# Editing a nanobody against an Actinomycetota ferredoxin

The target, a ferredoxin from Actinomycetota: MTYVIGKECVDVVEKSCMQECPVDCIYEGARSMYINPDECVDCGACKLACRVEAIYWEGDLPEDELAHLADNAAFFEQVLPGRDAPLGTPGGASTVGRIGVDTPMVAGMPANESSNHRPENR

The starting binder, a nanobody: EVQLVESGGGLVQPGRSLTLSCAASGFTLSTYLMGWYRQAPGKQRELVAAIFRRHTKYADSVKGRFTISRDNAKNSIYLQMNSLRPEDTALYYCARWSLESGGDPDVWGQGTQVTVSS

This is the structural model for those sequences.
């Protein structure tokens, strides 16, 4: 099983979840965060830490968030814009730092108008 | 060219089983979130089951009775439907979600009819 970061994180990127992940499997794109489903150990600490309630256990994932199950995985399995190879399983977000780009799906999502953060283009 | 084709529907008695198949062409199914929807007459289309890699999700009304599965070599997904009830009567659709836009599926099959009656 895995946890999934959904649409509520887009243009918010609150990051409390990164600090709570015992295996450091939560990675920063540009507009959102992404959980590596092959590294996740199903502990749930990230869900409890997220102040915008953007993180779901996969069994509780709402129907309108199902695409994010595949999208969180795609961040690591597909070649992201501007890169030469998939990220794969880097073994920890702190070892690679901010990735700075998003999946095509997240990049194409409308801006979150209720956010106080400043959207970045990377 | 991108197509989903369902098969395996039919008329069955309550308590019996059916297996639905969905063959994909024009794309490689294994990289997509895939699922089954159903629509009964006069009702809205509803999600029945979804599959991505080893992860599955079911509607509460079918948990424990239905099983979604995938065969990557055949580029197909299946829905094993056990302990069928009259309320399972519907047109069953195979669906694929987009990799580039979230929310709703972007490819649908034509559907296969399942009728459960005593």
């Amino acid at each position: 099983m895995t946890y999934v970061i959904g649409k509520e994180c887009v243009d918010v990127v609150e990051k409390s979840c990164m600090q709570e992940c015992p295996v450091d499997c939560i990675y920063e794109g540009a507009r959102s965060m992404y959980i590596n489903p092959d590294e996740c150990v199903d502990c749930g600490a990230c869900k409890l830490a997220c102040r915008v309630e953007a993180i779901y256990w996969e069994g509780d994932l709402p129907e309108d968030e199902l695409a994010h199950l595949a999208d969180n995985a795609a961040f690591f399995e597909q070649v992201l814009p501007g890169r030469d190879a998939p990220l794969g399983t880097p073994g920890g977000a702190s070892t690679v730092g901010r990735i700075g780009v998003d999946t095509p799906m997240v990049a194409g999502m409308p801006a979150n108008e209720s956010s106080n953060h400043r959207p970045e283009n990377r | 060219e991108v197509q989903l084709v369902e098969s395996g529907g039919g008329l069955v008695q309550p308590g019996r089983s059916l297996t639905l198949s969905c063959a994909a062409s024009g794309f490689t199914l294994s990289t997509y979130l895939m699922g089954w929807y159903r629509q009964a007459p006069g009702k809205q289309r509803e999600l029945v089951a979804a599959i991505f890699r080893r992860h599955t999700k079911y509607a509460d009304s079918v948990k424990g009775r239905f099983t979604i599965s995938r065969d990557n070599a055949k580029n197909s997904i299946y829905l094993q439907m056990n302990s069928l009830r009259p309320e399972d009567t519907a047109l069953y659709y195979c669906a694929r979600w987009s990799l580039e836009s979230g929310g709703d599926p972007d490819v649908w099959g034509q559907g296969t009819q399942v009728t459960v009656s005593s």

The site was a largely helical stretch of the target from Glu58 to Gln78, with Pro104, Met105 and Met109 alongside. Numbering is sequential along each chain and follows no antibody scheme.

In the starting binder, Leu33 of CDR1 and Trp97 of CDR3 rested on target Leu66, while framework residues Tyr37 and Leu47 met target Glu63. CDR2 supplied Phe52, Arg53, His55 and Lys57.

Every structure and change in binding described here was predicted by computer, and none was measured. Each design was built from the running best and compared with it, and only improvements were carried forward.

## CDR3 beside target Met105

G102M was worth a look, because it impaired predicted binding. Binder Gly102 had only grazed target Ala67 and Met105, and with methionine the binder could not be placed reliably. Such light contacts did not explain the loss.

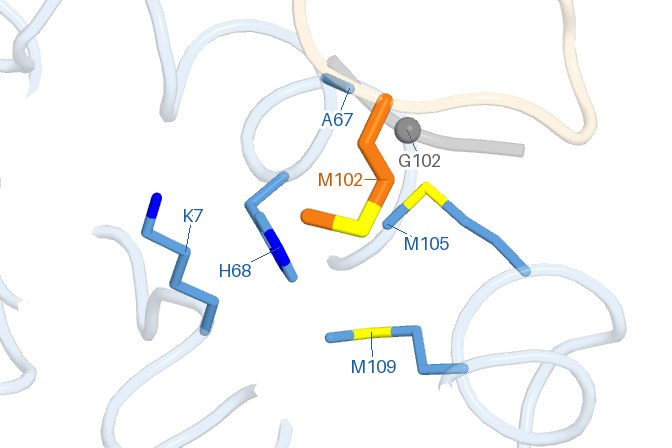
G102M near target Ala67, Met105 and Met109, with the old side chain gray, the new one orange and target residues blue. The close-ups each come from a single predicted structure, whose polar contacts are dashed; the text follows the consensus of the predictions, so the two can differ.

With L99V in the binder, expected binding went down. Binder Leu99 had brushed target Gln78 and Met105. The shorter valine gave no dependable model of the complex, leaving the cause open.

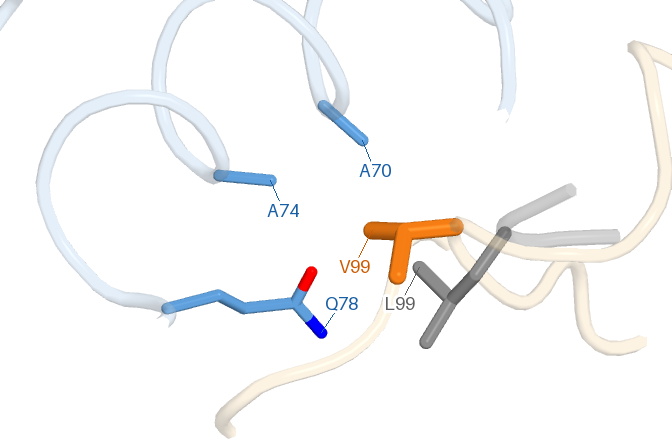
L99V beside target Ala70, Ala74 and Gln78.

## Around target Leu61 and Leu66

With K57R, the modelled complex seemed more tightly bound. Binder Lys57 had hydrogen-bonded to the backbone of target Leu61. Arginine kept that bond, added one to the backbone of target Gly59 and lay against Gly59 and Leu66, while binder Leu47 also reached Leu66. Arginine's broad guanidinium group can bridge neighboring backbone carbonyls, which probably helped. This design became the running best.

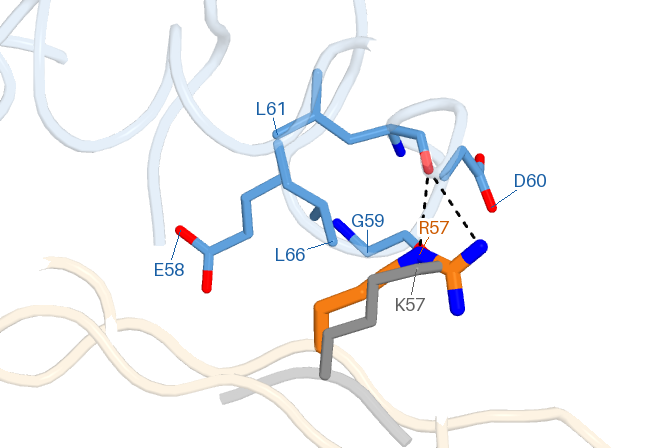
K57R beside target Gly59, Leu61 and Leu66.

The predicted interface for L33V+F52Y was far worse than that of the running best. Binder Leu33 had covered target Leu66, and Phe52 had covered target Leu69, Ala70 and Ala73. No trustworthy pose emerged. Shortening one side chain or bringing a hydroxyl to that nonpolar surface could each have been responsible.

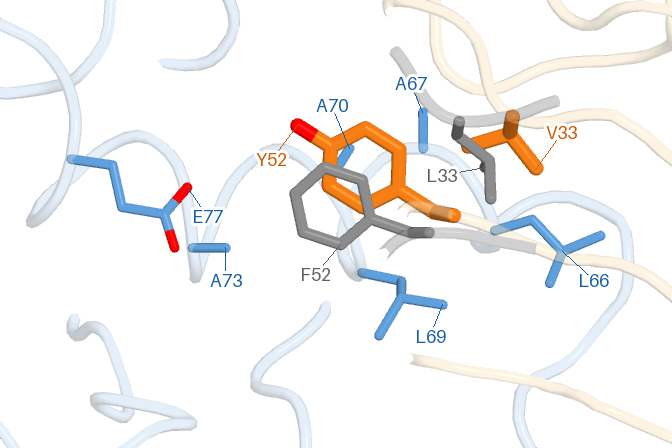
L33V+F52Y beside target Leu66, Leu69, Ala70 and Ala73.

Honestly, R57I+W97A looked like a big step backward in the prediction. Isoleucine could not supply Arg57's side-chain hydrogen bonds, and alanine lacked the ring that binder Trp97 had laid on target Leu66 and Ala67. The binder's placement became uncertain, and the two effects could not be separated.

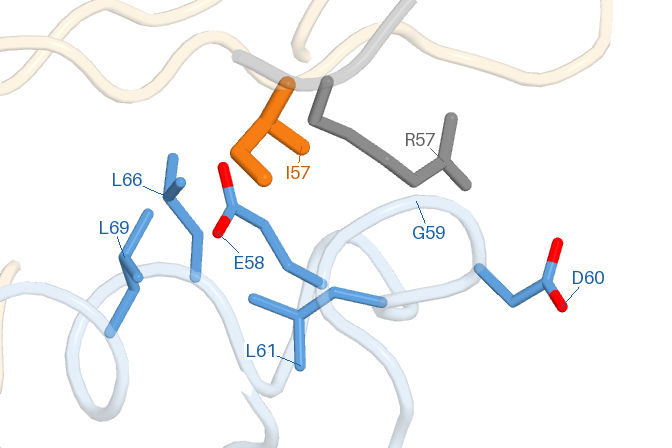
R57I beside target Gly59, Leu61 and Leu66.

## Target Met105 and Glu77

S101Y deserved a look, because it left predicted binding about where it was. Binder Ser101 had skimmed target Met105, and the much larger tyrosine still only skimmed Met105 and Ala67. Serine stayed.

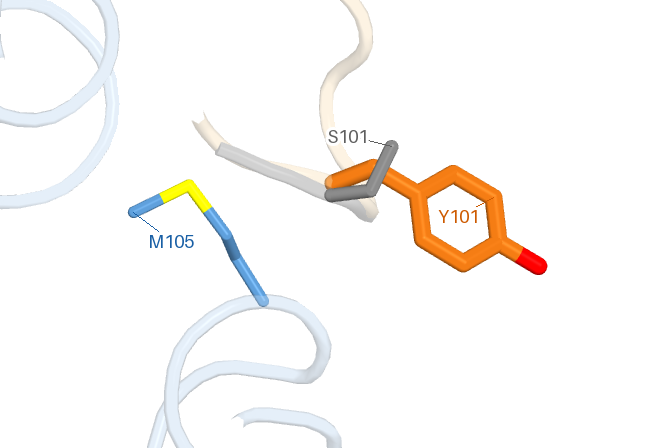
S101Y next to target Met105.

When R53K+G102P went into the binder, predicted binding went up. Binder Arg53 had formed salt bridges with target Asp38 and Glu77, and lysine kept only the latter. Binder Pro102 settled against target Met105 and Met109, where glycine had offered little. Proline's nonpolar ring suits methionines and may have steadied the loop, but neither edit was tested alone. Both joined the running best.

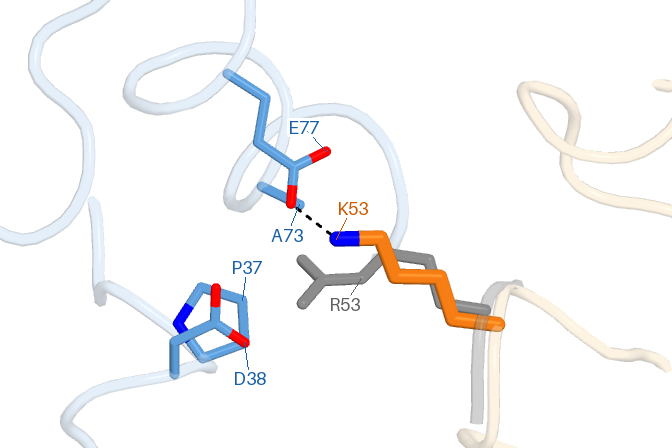
R53K near target Asp38 and Glu77.

## CDR1 and CDR2 along target Glu58 to Ala73

With F52G+S101K, the computed complex seemed far more loosely bound. Glycine removed the binder's ring from target Leu69, Ala70 and Ala73, lysine put a charge at a position that had been near target Ala67 and Met105, and no clear pose remained. The missing ring was the likelier cause, though it was not isolated.

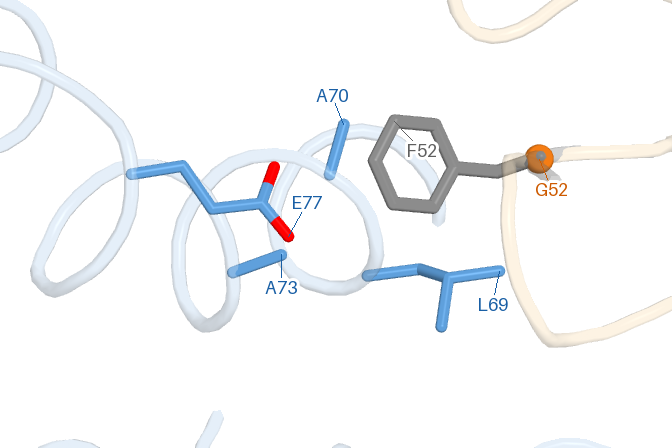
F52G laid onto the earlier design's pose, with target Leu69, Ala70 and Ala73.

The modelled interface for R57T+P102M fell far below that of the running best. Binder Thr57 lost arginine's bonds to the backbone of target Gly59 and Leu61, probably for lack of reach. Binder Met102 met target Gly108 and Met109, giving up proline's contact with Met105. A hydrogen bond from binder Tyr37 to target Glu63 and a contact from binder Ala50 to target Leu66 appeared but did not compensate.

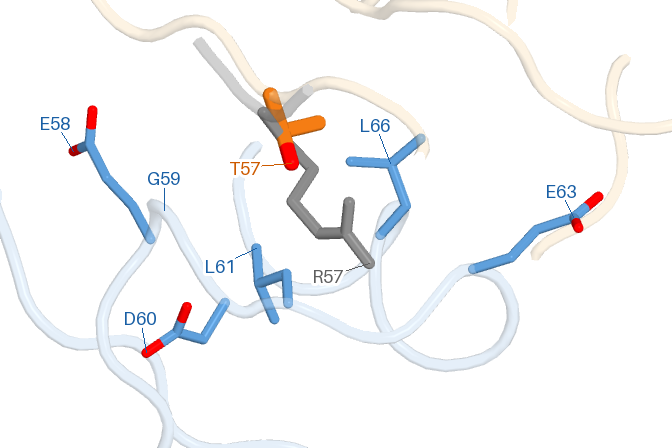
R57T beside target Gly59, Leu61 and Leu66.

Frankly, L33F looked like a major setback for predicted binding. Binder Leu33 had sat against target Leu66, whereas phenylalanine gave no reliable pose. Both are hydrophobic, so the ring was perhaps too bulky for the space.

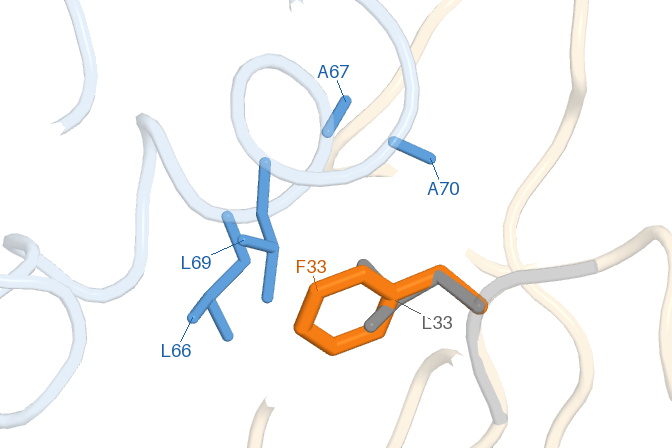
L33F laid onto the earlier design's pose, with target Leu66, Ala67, Leu69 and Ala70.

F52V+R57K merited attention, because it severely impaired predicted binding. The binder lost its ring over target Leu69, Ala70 and Ala73 along with its arginine, and could not be placed with confidence. Lys57 had supported a pose in the starting binder, which cast suspicion on Val52.

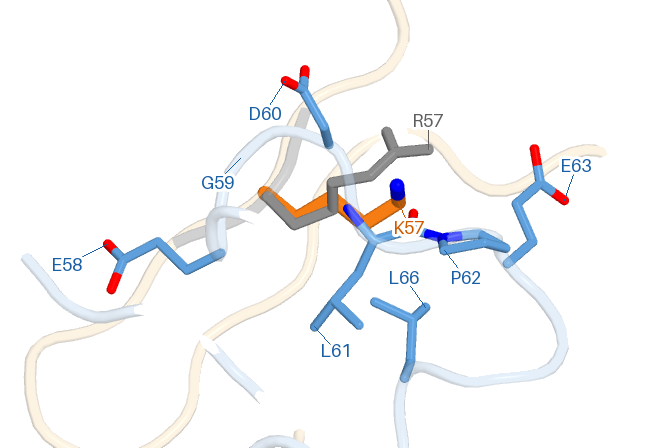
R57K laid onto the earlier design's pose, with target Gly59, Leu61 and Leu66.

Once H55F was made, expected binding rose. Binder His55 had touched target Thr2, Glu58 and Leu69, with a hydrogen bond to Glu58. Phenylalanine gave up that bond and Thr2 but added target Leu66, suggesting that covering the leucines mattered more than the polar contact.

Elsewhere, binder Arg57 gained a bond to the backbone of target Glu58, and binder Leu99 settled on target Ala70. Arg57 stopped leaning on target Gly59 and Leu66, and binder Leu47 also left Leu66. H55F entered the running best.

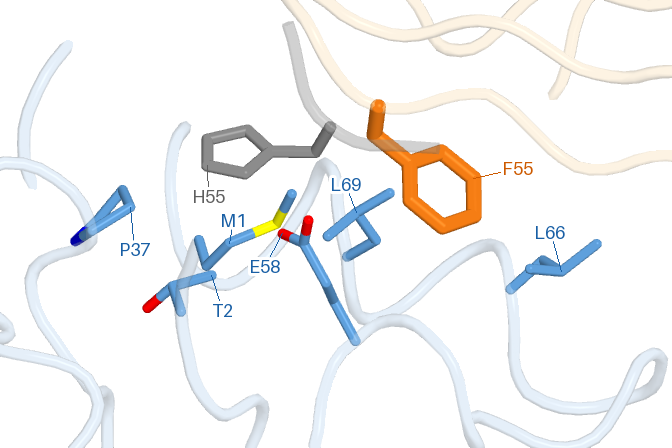
H55F among target Thr2, Glu58, Leu66 and Leu69.

With R57L, the predicted complex seemed more loosely bound. Binder Leu57 reached target Leu66 but lost the bonds to the backbone of Glu58, Gly59 and Leu61. A greasy contact apparently could not replace them.

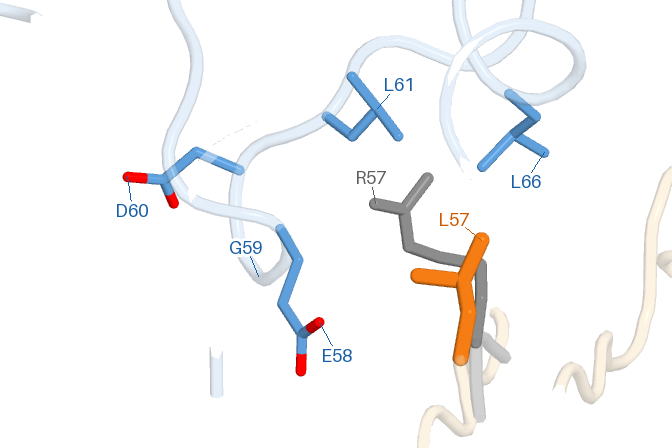
R57L beside target Glu58, Gly59, Leu61 and Leu66.

The computed interface for F52I was far poorer than that of the running best. Binder Phe52 had spanned target Leu69, Ala70 and Ala73, while isoleucine yielded no convincing pose. This lone edit suggested that hydrophobicity was not enough: alanines leave a shallow surface that a flat ring may cover better than a branched chain.

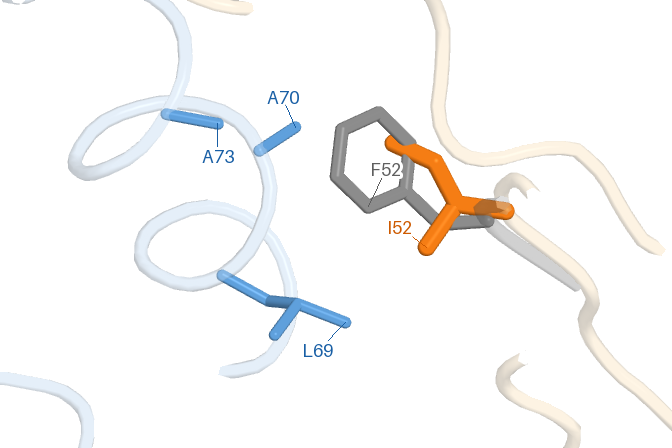
F52I laid onto the earlier design's pose, with target Leu69, Ala70 and Ala73.

F55V+G103M honestly looked like a long step backward in the model. Binder Val55 kept target Glu58 and Leu69 but missed Leu66, and binder Met103 only grazed target Asp64. Binder Arg57 also lost its bonds to target Glu58 and Gly59, and Trp97 its contact with target Ala67. The ring at 55 may have helped seat its neighbors, though G103M could have contributed.

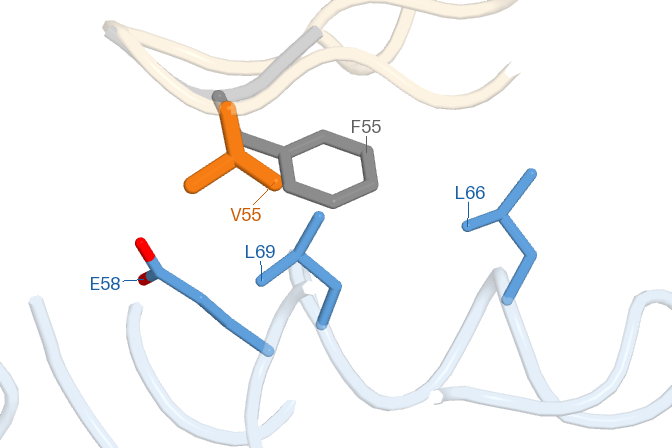
F55V beside target Glu58, Leu66 and Leu69.

L33N+R57W was worth examining, because it sharply weakened predicted binding. Asparagine put a polar group where binder Leu33 had met target Leu66, and tryptophan lacked arginine's spread of hydrogen-bond donors. With no credible pose, neither edit could be singled out.

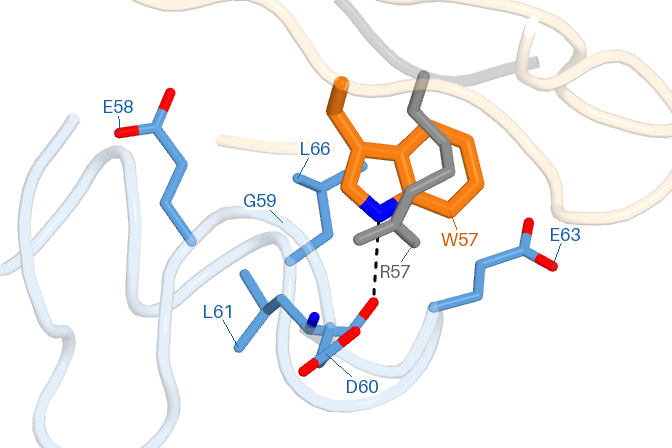
R57W beside target Glu58, Gly59, Leu61 and Leu66.

## CDR3 over target Ala70

With L99F+G103Y in place, predicted binding went down. Binder Phe99 traded target Ala70 for Ala74 and Gln78, and its backbone hydrogen-bonded to that of target Met105. Binder Tyr103 made only glancing contacts, and Trp97 came off target Leu66. The new contacts apparently did not repay those lost.

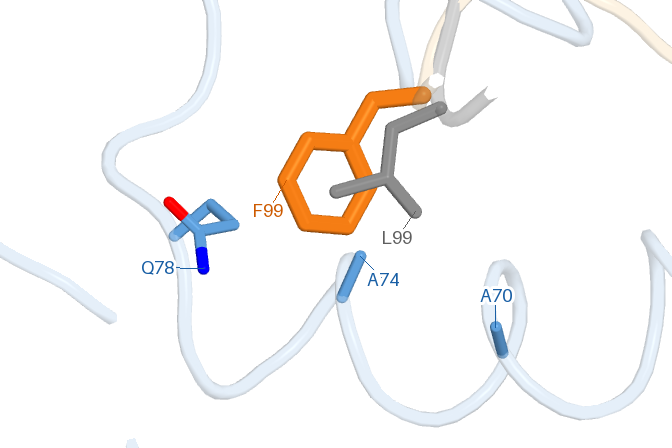
L99F beside target Ala70, Ala74 and Gln78.

With L99G+S101A, the modelled complex seemed less tightly bound. Binder Gly99 lost target Ala70 and merely brushed Asp71 and Met105, while binder Ala101 stayed marginal. Trp97 again left target Leu66, hinting that Leu99 had helped position the loop.

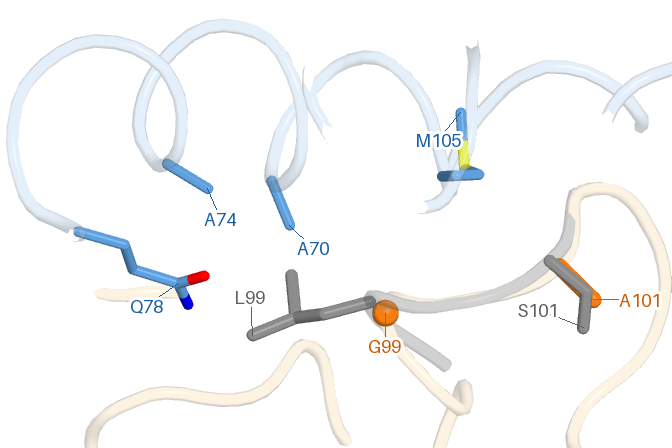
L99G+S101A near target Ala70, Ala74, Gln78 and Met105.

The predicted interface for L99I was worse than that of the running best. Isoleucine left target Ala70 and only skimmed Pro104 and Met105. It is the same size as leucine, so the position of the branch probably mattered.

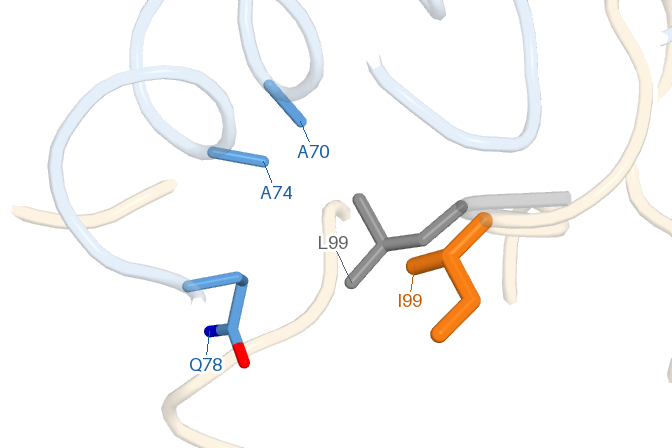
L99I beside target Ala70, Ala74 and Gln78.

## The whole interface

The best design carried R53K+H55F+K57R+G102P. Its predicted binding was far better than that of the start, and its interface was modelled with confidence.

Its sequence: EVQLVESGGGLVQPGRSLTLSCAASGFTLSTYLMGWYRQAPGKQRELVAAIFKRFTRYADSVKGRFTISRDNAKNSIYLQMNSLRPEDTALYYCARWSLESPGDPDVWGQGTQVTVSS

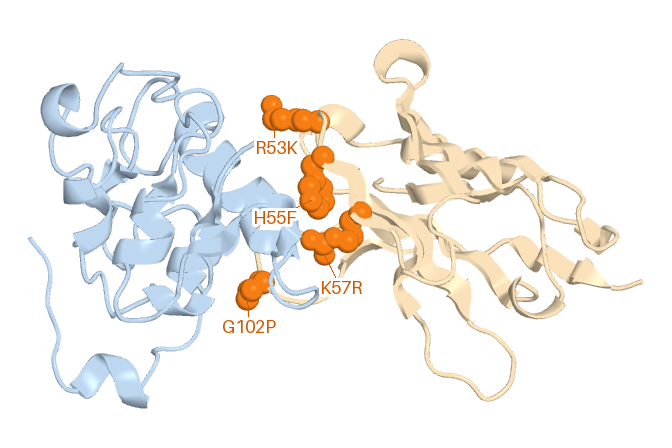
The final complex, with the target pale blue, the binder pale orange and side chains that differ from the start as orange spheres.

The predictions favored well-fitted nonpolar cover for target Leu66, Leu69 and the nearby alanines: phenylalanine at binder positions 52 and 55, and leucine at 33 and 99. Binder Trp97 shared that surface, though it was never edited alone. At binder position 57 they favored arginine, a long hydrogen-bond donor for the backbone of target Glu58, Gly59 and Leu61. Binder Lys53 opposite target Glu77 and Pro102 against the target's methionines were favored as a pair.

The predictions argued against replacing Arg57, removing either phenylalanine ring or putting methionine at 102. They also argued against treating hydrophobic side chains as interchangeable, since L33F, F52I and even L99I each lowered expected binding.